Researcher: The target is a winged helix-turn-helix transcriptional regulator from Coriobacteriia.

Target sequence: MPDEELLYDLADLFKVFADTTRIKILYALMGHNRCVADIAEIVGATQSAVSHQLRTLKQARLVKFQRDGKNVIYSLSDSHVYTMLAQGMTHICE

Starting minibinder sequence: SPAVAFIRDLIEGIVNAIRQDAEDEIVEAIVATLLRSVKKTGEESAIDILWEGLEQLNRPQRRRLLAAMRKFPQLDNPVVREMRALVRRKAAQ

Modeller: Every structure here, and every gain, loss or lack of change, is computed rather than measured.

Researcher: The first trial pairs D9H in the binder's helix 1 with I30V in helix 2. How does it fare?

Modeller: It scores far below the starting design, which remains the baseline. Binder Asp9 hydrogen-bonds to target His32 and forms a salt bridge with target Arg34, while binder Ile30 rests against the target's Met30 and Tyr82. The variant has no reliable predicted placement, and the effects of the two mutations cannot be separated.

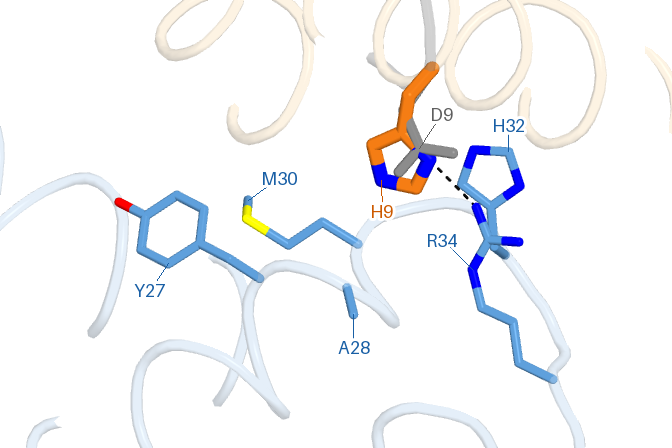
D9H beside target His32 and Arg34, with the old side chain gray, the new one orange and target residues blue. Throughout, dashed lines are the polar contacts of just the one model drawn; the discussion ignores those that don't recur across predictions.

Researcher: What about I30W alone?

Modeller: It is predicted to destabilize the complex greatly. No trustworthy arrangement emerges, but tryptophan is probably too bulky for the space that isoleucine fills against target Met30 and Tyr82.

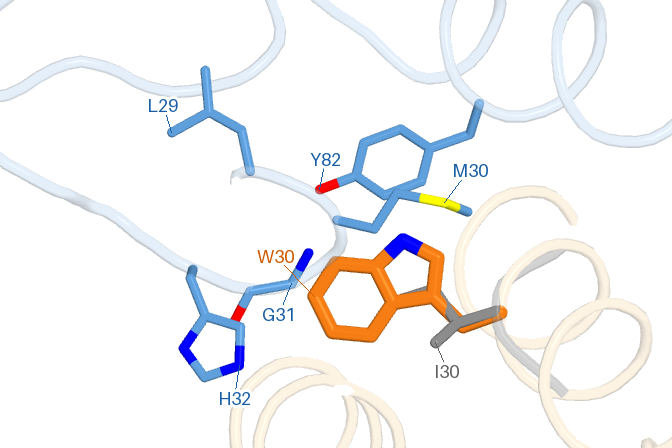
I30W laid onto the baseline's pose, near target Met30 and Tyr82.

Researcher: And E25F, in helix 2?

Modeller: That scores far below the baseline. Binder Glu25 only grazes target Ser79 and Thr83, and the variant cannot be placed with confidence, so the contacts leave the size of the loss unexplained. A large nonpolar ring may suit this polar patch poorly.

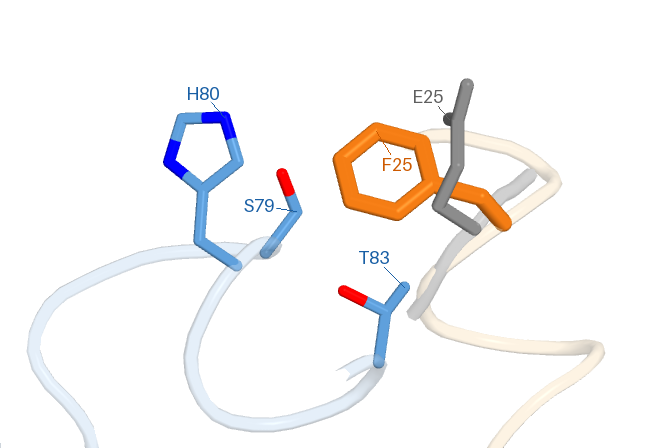
E25F laid onto the baseline's pose, near target Ser79, His80 and Thr83.

Researcher: What happens with D9N together with A32Q?

Modeller: The pair is predicted to stabilize the complex greatly, and both mutations enter the baseline. Binder Asn9 keeps the hydrogen bonding to target His32, trades the salt bridge with target Arg34 for a hydrogen bond, and also bonds to the backbone of target Tyr27. Its amide can donate hydrogen bonds, which a charged aspartate side chain cannot. In helix 2, binder Gln32 hydrogen-bonds to target Thr90, where alanine has no lasting contact.

Elsewhere, binder Leu10 settles against target Met30, and binder Glu25 against target Ser79. The binder's Glu23, Thr33 and Arg36 lose interactions with the target's Ser79, Tyr27 and Met89, respectively. Neither mutation can take the credit alone.

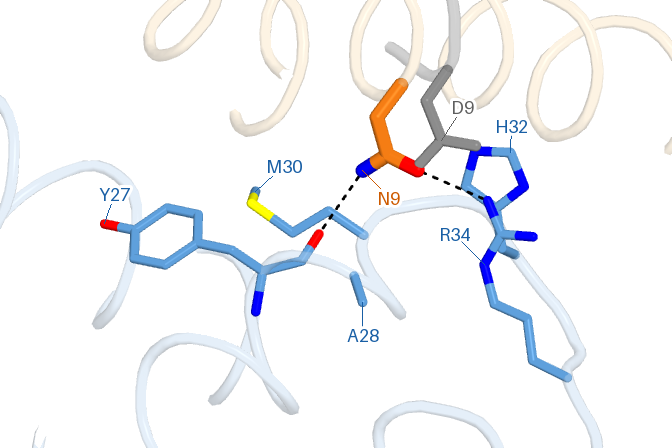
D9N among target Tyr27, His32 and Arg34.

Researcher: From that baseline, what does E25G do?

Modeller: It scores below the baseline. Binder Glu25 now lies against target Ser79 and hydrogen-bonds to it, whereas glycine keeps no consistent contact. Glycine's flexibility may also weaken helix 2.

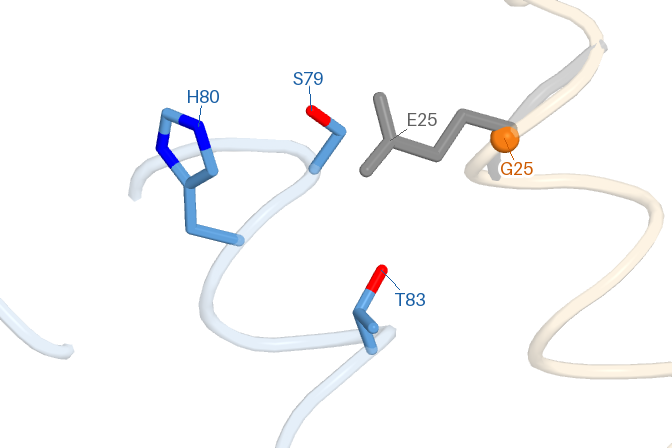
E25G near target Ser79, His80 and Thr83.

Researcher: How does N9V compare?

Modeller: Valine scores far below asparagine, and its position on the target is uncertain. Its side chain cannot reproduce the hydrogen bonding of binder Asn9 around target Tyr27, His32 and Arg34, which is a likely reason.

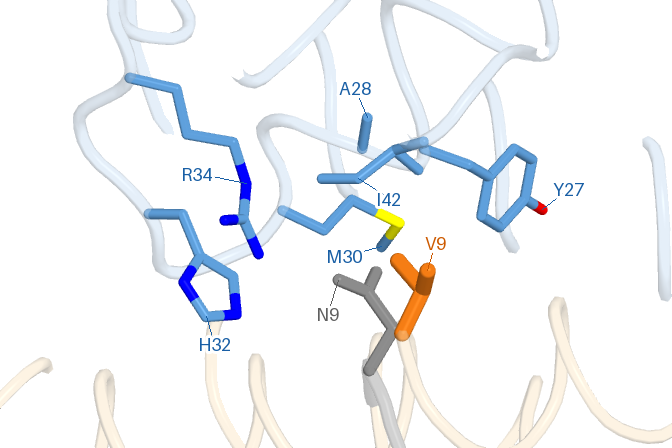
N9V with target Tyr27, His32, Arg34 and Ile42.

Researcher: The next trial combines Q20H in helix 1 with E25L.

Modeller: Together they are predicted to destabilize the complex. Binder Gln20 brushes target Asn33, while histidine finds no regular partner. Binder Leu25 leans on target Thr83 but gives up glutamate's hydrogen bond to target Ser79. That lost bond would fit the glycine result, though Q20H may contribute too.

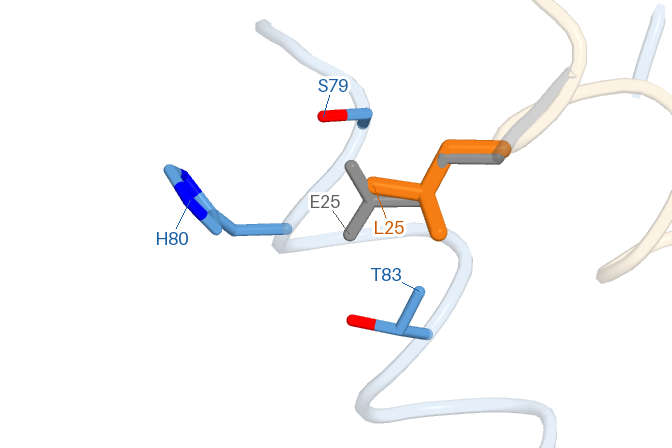
E25L near target Ser79, His80 and Thr83.

Researcher: What about F6Q, early in helix 1?

Modeller: The variant scores far below the baseline. Binder Phe6 nestles against target Tyr27 and Met89, and glutamine holds on to neither. Binder Arg36 gains contact with target Met89 and a hydrogen bond to target Thr90, but these apparently cannot make up for losing a ring against that hydrophobic surface.

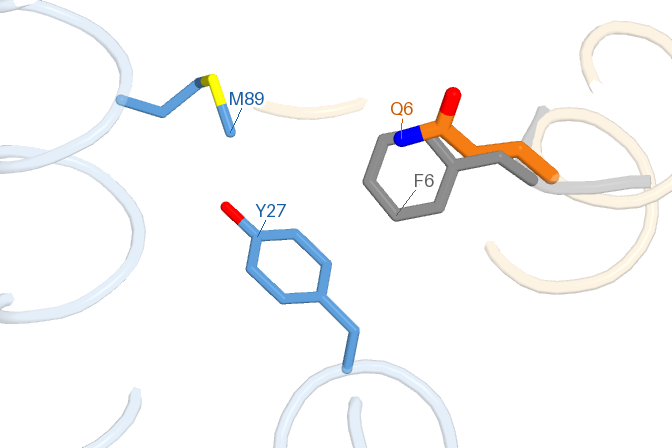
F6Q beside target Tyr27 and Met89.

Researcher: And G13F, further along that helix?

Modeller: A large destabilization of the complex is predicted. Binder Gly13 sits close enough to target His32 for a backbone hydrogen bond. The variant has no dependable placement, but such a close approach plausibly leaves no room for a ring.

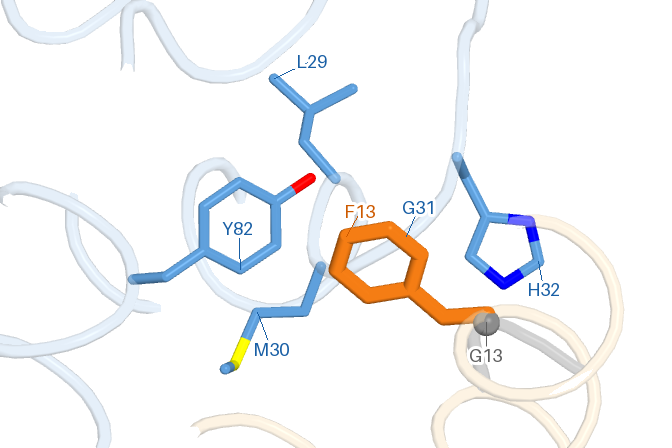
G13F laid onto the baseline's pose, near target Met30, Gly31, His32 and Tyr82.

Researcher: What does I26S do in helix 2?

Modeller: It scores far below the baseline. Binder Ile26 fits against target Ser79 and Tyr82, and serine retains only the tyrosine contact. Binder Leu10 also leaves target Met30, and the binder's Asn16 and Glu25 lose hydrogen bonds to the target's His32 and Ser79, respectively. New hydrogen bonds from binder Glu23 to target Ser79 and from binder Arg36 to target Thr90 do not compensate. Isoleucine's nonpolar bulk may help seat both helices.

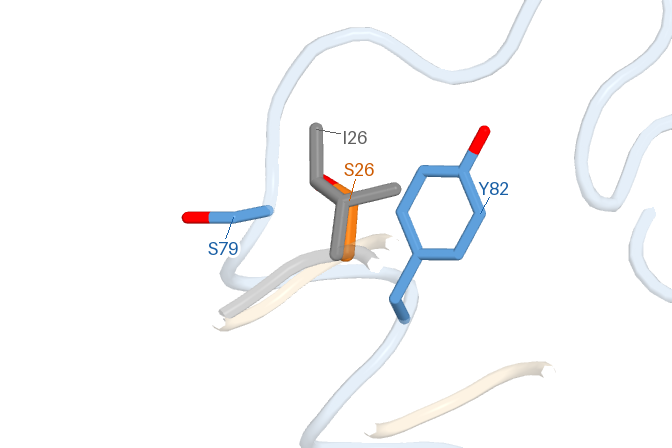
I26S beside target Ser79 and Tyr82.

Researcher: How about K40I, toward the far end of helix 2?

Modeller: It scores about level with the baseline and is not carried forward. Lysine and isoleucine both merely skim target Cys93, which suggests that little depends on this side chain.

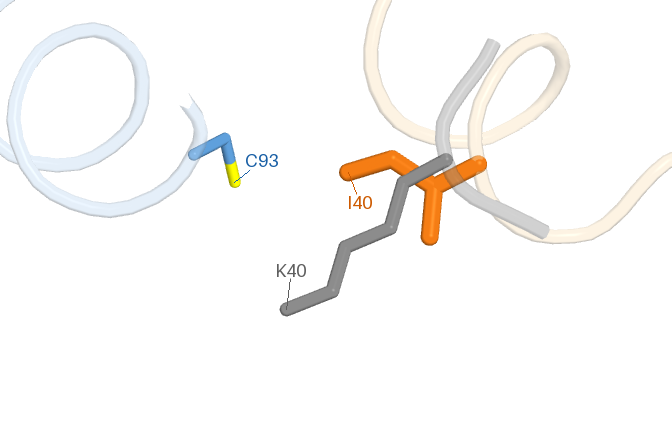
K40I beside target Cys93.

Researcher: Back at binder position 6, what does F6M give?

Modeller: Methionine is predicted to destabilize the complex, though less severely than glutamine. It too fails to maintain phenylalanine's contacts with target Tyr27 and Met89. Staying hydrophobic may soften the loss, but a flexible chain seems a poor substitute for a flat ring.

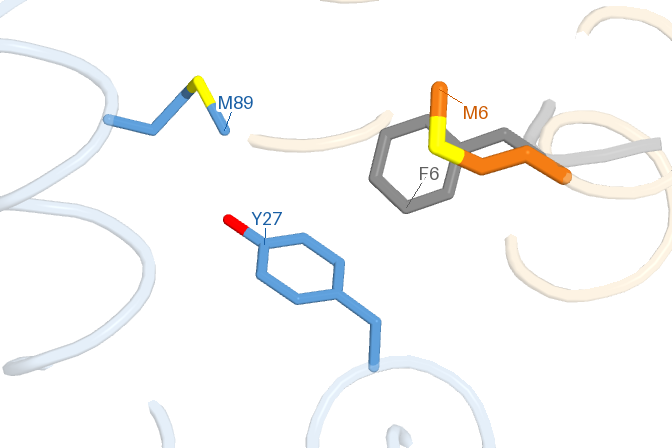
F6M beside target Tyr27 and Met89.

Researcher: What about N16E in helix 1, with E23F in the following loop?

Modeller: This combination scores far below the baseline and yields no convincing bound arrangement. Binder Asn16 hydrogen-bonds to the backbone of target Gly31 and to target His32, while binder Glu23 has only a glancing contact with target Ser79. Losing the amide's hydrogen-bond donor could matter, but the trial isolates neither mutation.

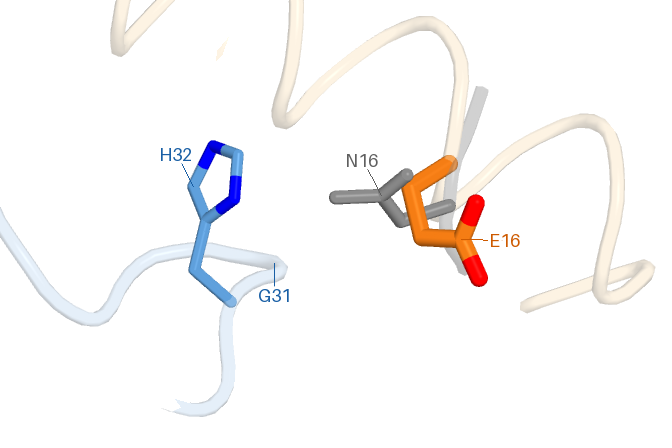
N16E beside target Gly31 and His32.

Researcher: And N9M?

Modeller: It is predicted to destabilize the complex greatly, with no reliable picture of the new contacts. Methionine is unbranched and comfortable in helices, unlike valine, yet both fare badly. Their shared shortcoming is probably the lack of a polar group to engage the target's Tyr27 backbone, His32 and Arg34.

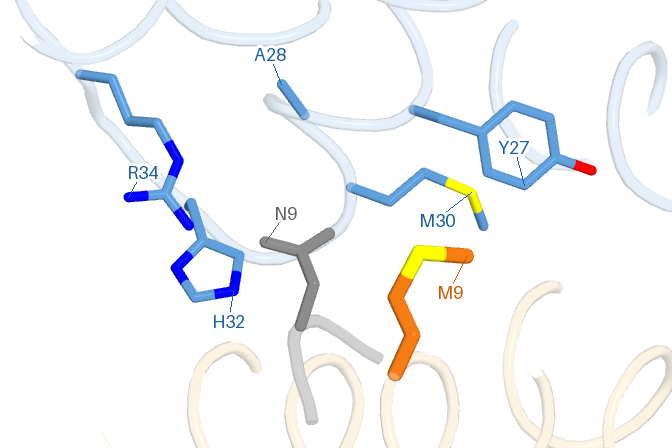
N9M among target Tyr27, His32 and Arg34.

Researcher: How does I26F turn out?

Modeller: Phenylalanine scores far below isoleucine, and the binder's placement becomes uncertain. The ring may crowd the spot that isoleucine occupies against target Ser79 and Tyr82. Taken with the serine result, this suggests that size and shape matter alongside hydrophobicity.

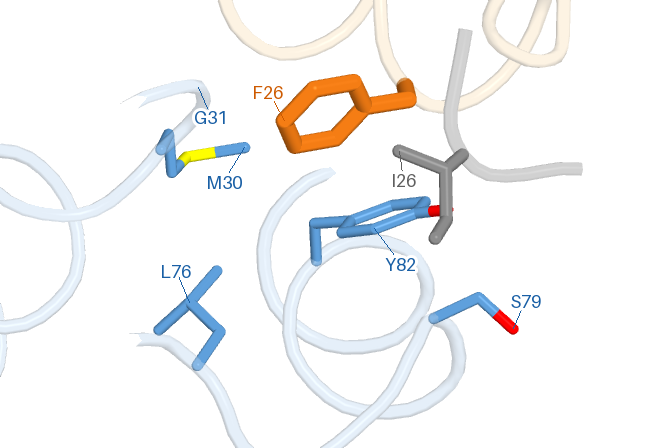
I26F laid onto the baseline's pose, near target Met30, Leu76, Ser79 and Tyr82.

Researcher: What about S37Y, in helix 2?

Modeller: It scores far above the baseline and is carried forward. Binder Ser37 makes no sustained contact, whereas tyrosine reaches target Met89. The binder's Thr33 and Arg36 also close onto that methionine, and binder Gln32 meets target Ala86. Aromatic rings pair well with methionine's polarizable side chain, so tyrosine plausibly completes a snug cluster around it.

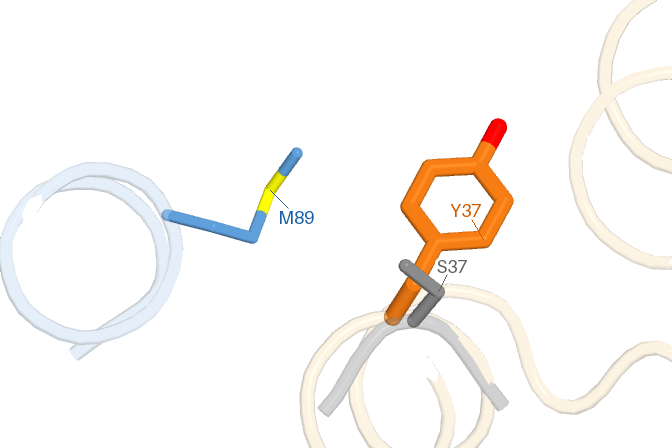
S37Y beside target Met89.

Researcher: What does E12L do in helix 1?

Modeller: The predicted stability of the complex is essentially unchanged, so the baseline keeps Glu12. Either side chain makes only faint contact with target His32, consistent with a position at the edge of the interface.

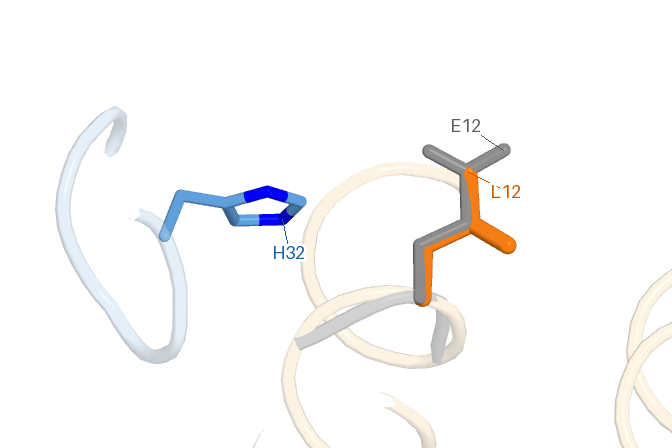
E12L beside target His32.

Researcher: Which design ranks highest overall?

Modeller: The one carrying D9N, A32Q and S37Y. It scores far above the start, and its interface is predicted with confidence.

Its sequence is: SPAVAFIRNLIEGIVNAIRQDAEDEIVEAIVQTLLRYVKKTGEESAIDILWEGLEQLNRPQRRRLLAAMRKFPQLDNPVVREMRALVRRKAAQ

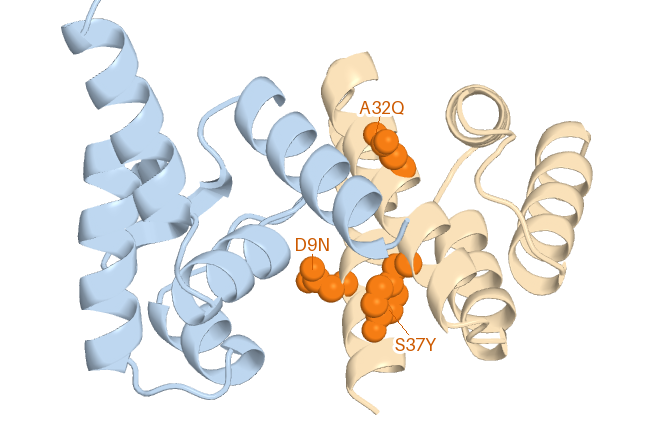
The whole final complex, with the target pale blue, the binder pale orange and the side chains from D9N, A32Q and S37Y as orange spheres.

Researcher: What does this target want from a binder?

Modeller: Along the binder's helix 1, the predictions favor close polar contact with the target loop from Gly31 to Arg34. That means hydrogen-bonding amides at binder positions 9 and 16, with glycine at 13 allowing a close approach, although position 16 is varied only in a pair. They also favor binder Phe6 against target Tyr27 and Met89, with binder Leu10 lying on target Met30.

Along helix 2, they favor medium-sized aliphatic side chains, the binder's Ile26 and Ile30, around target Tyr82, and a ring, binder Tyr37, against target Met89. Binder Glu25 and Gln32 supply hydrogen bonds to target Ser79 and Thr90, respectively, though glutamine's separate contribution is unknown.

On the binder, the predictions argue against nonpolar replacements at position 9, bulky rings at 13, 25, 26 or 30, shrinking the side chain at 25 or 26, and removing the ring at 6. Positions 12 and 40 tolerate the hydrophobic mutations tried but gain nothing from them, so added bulk looks useful only where it has both room and a matching target surface.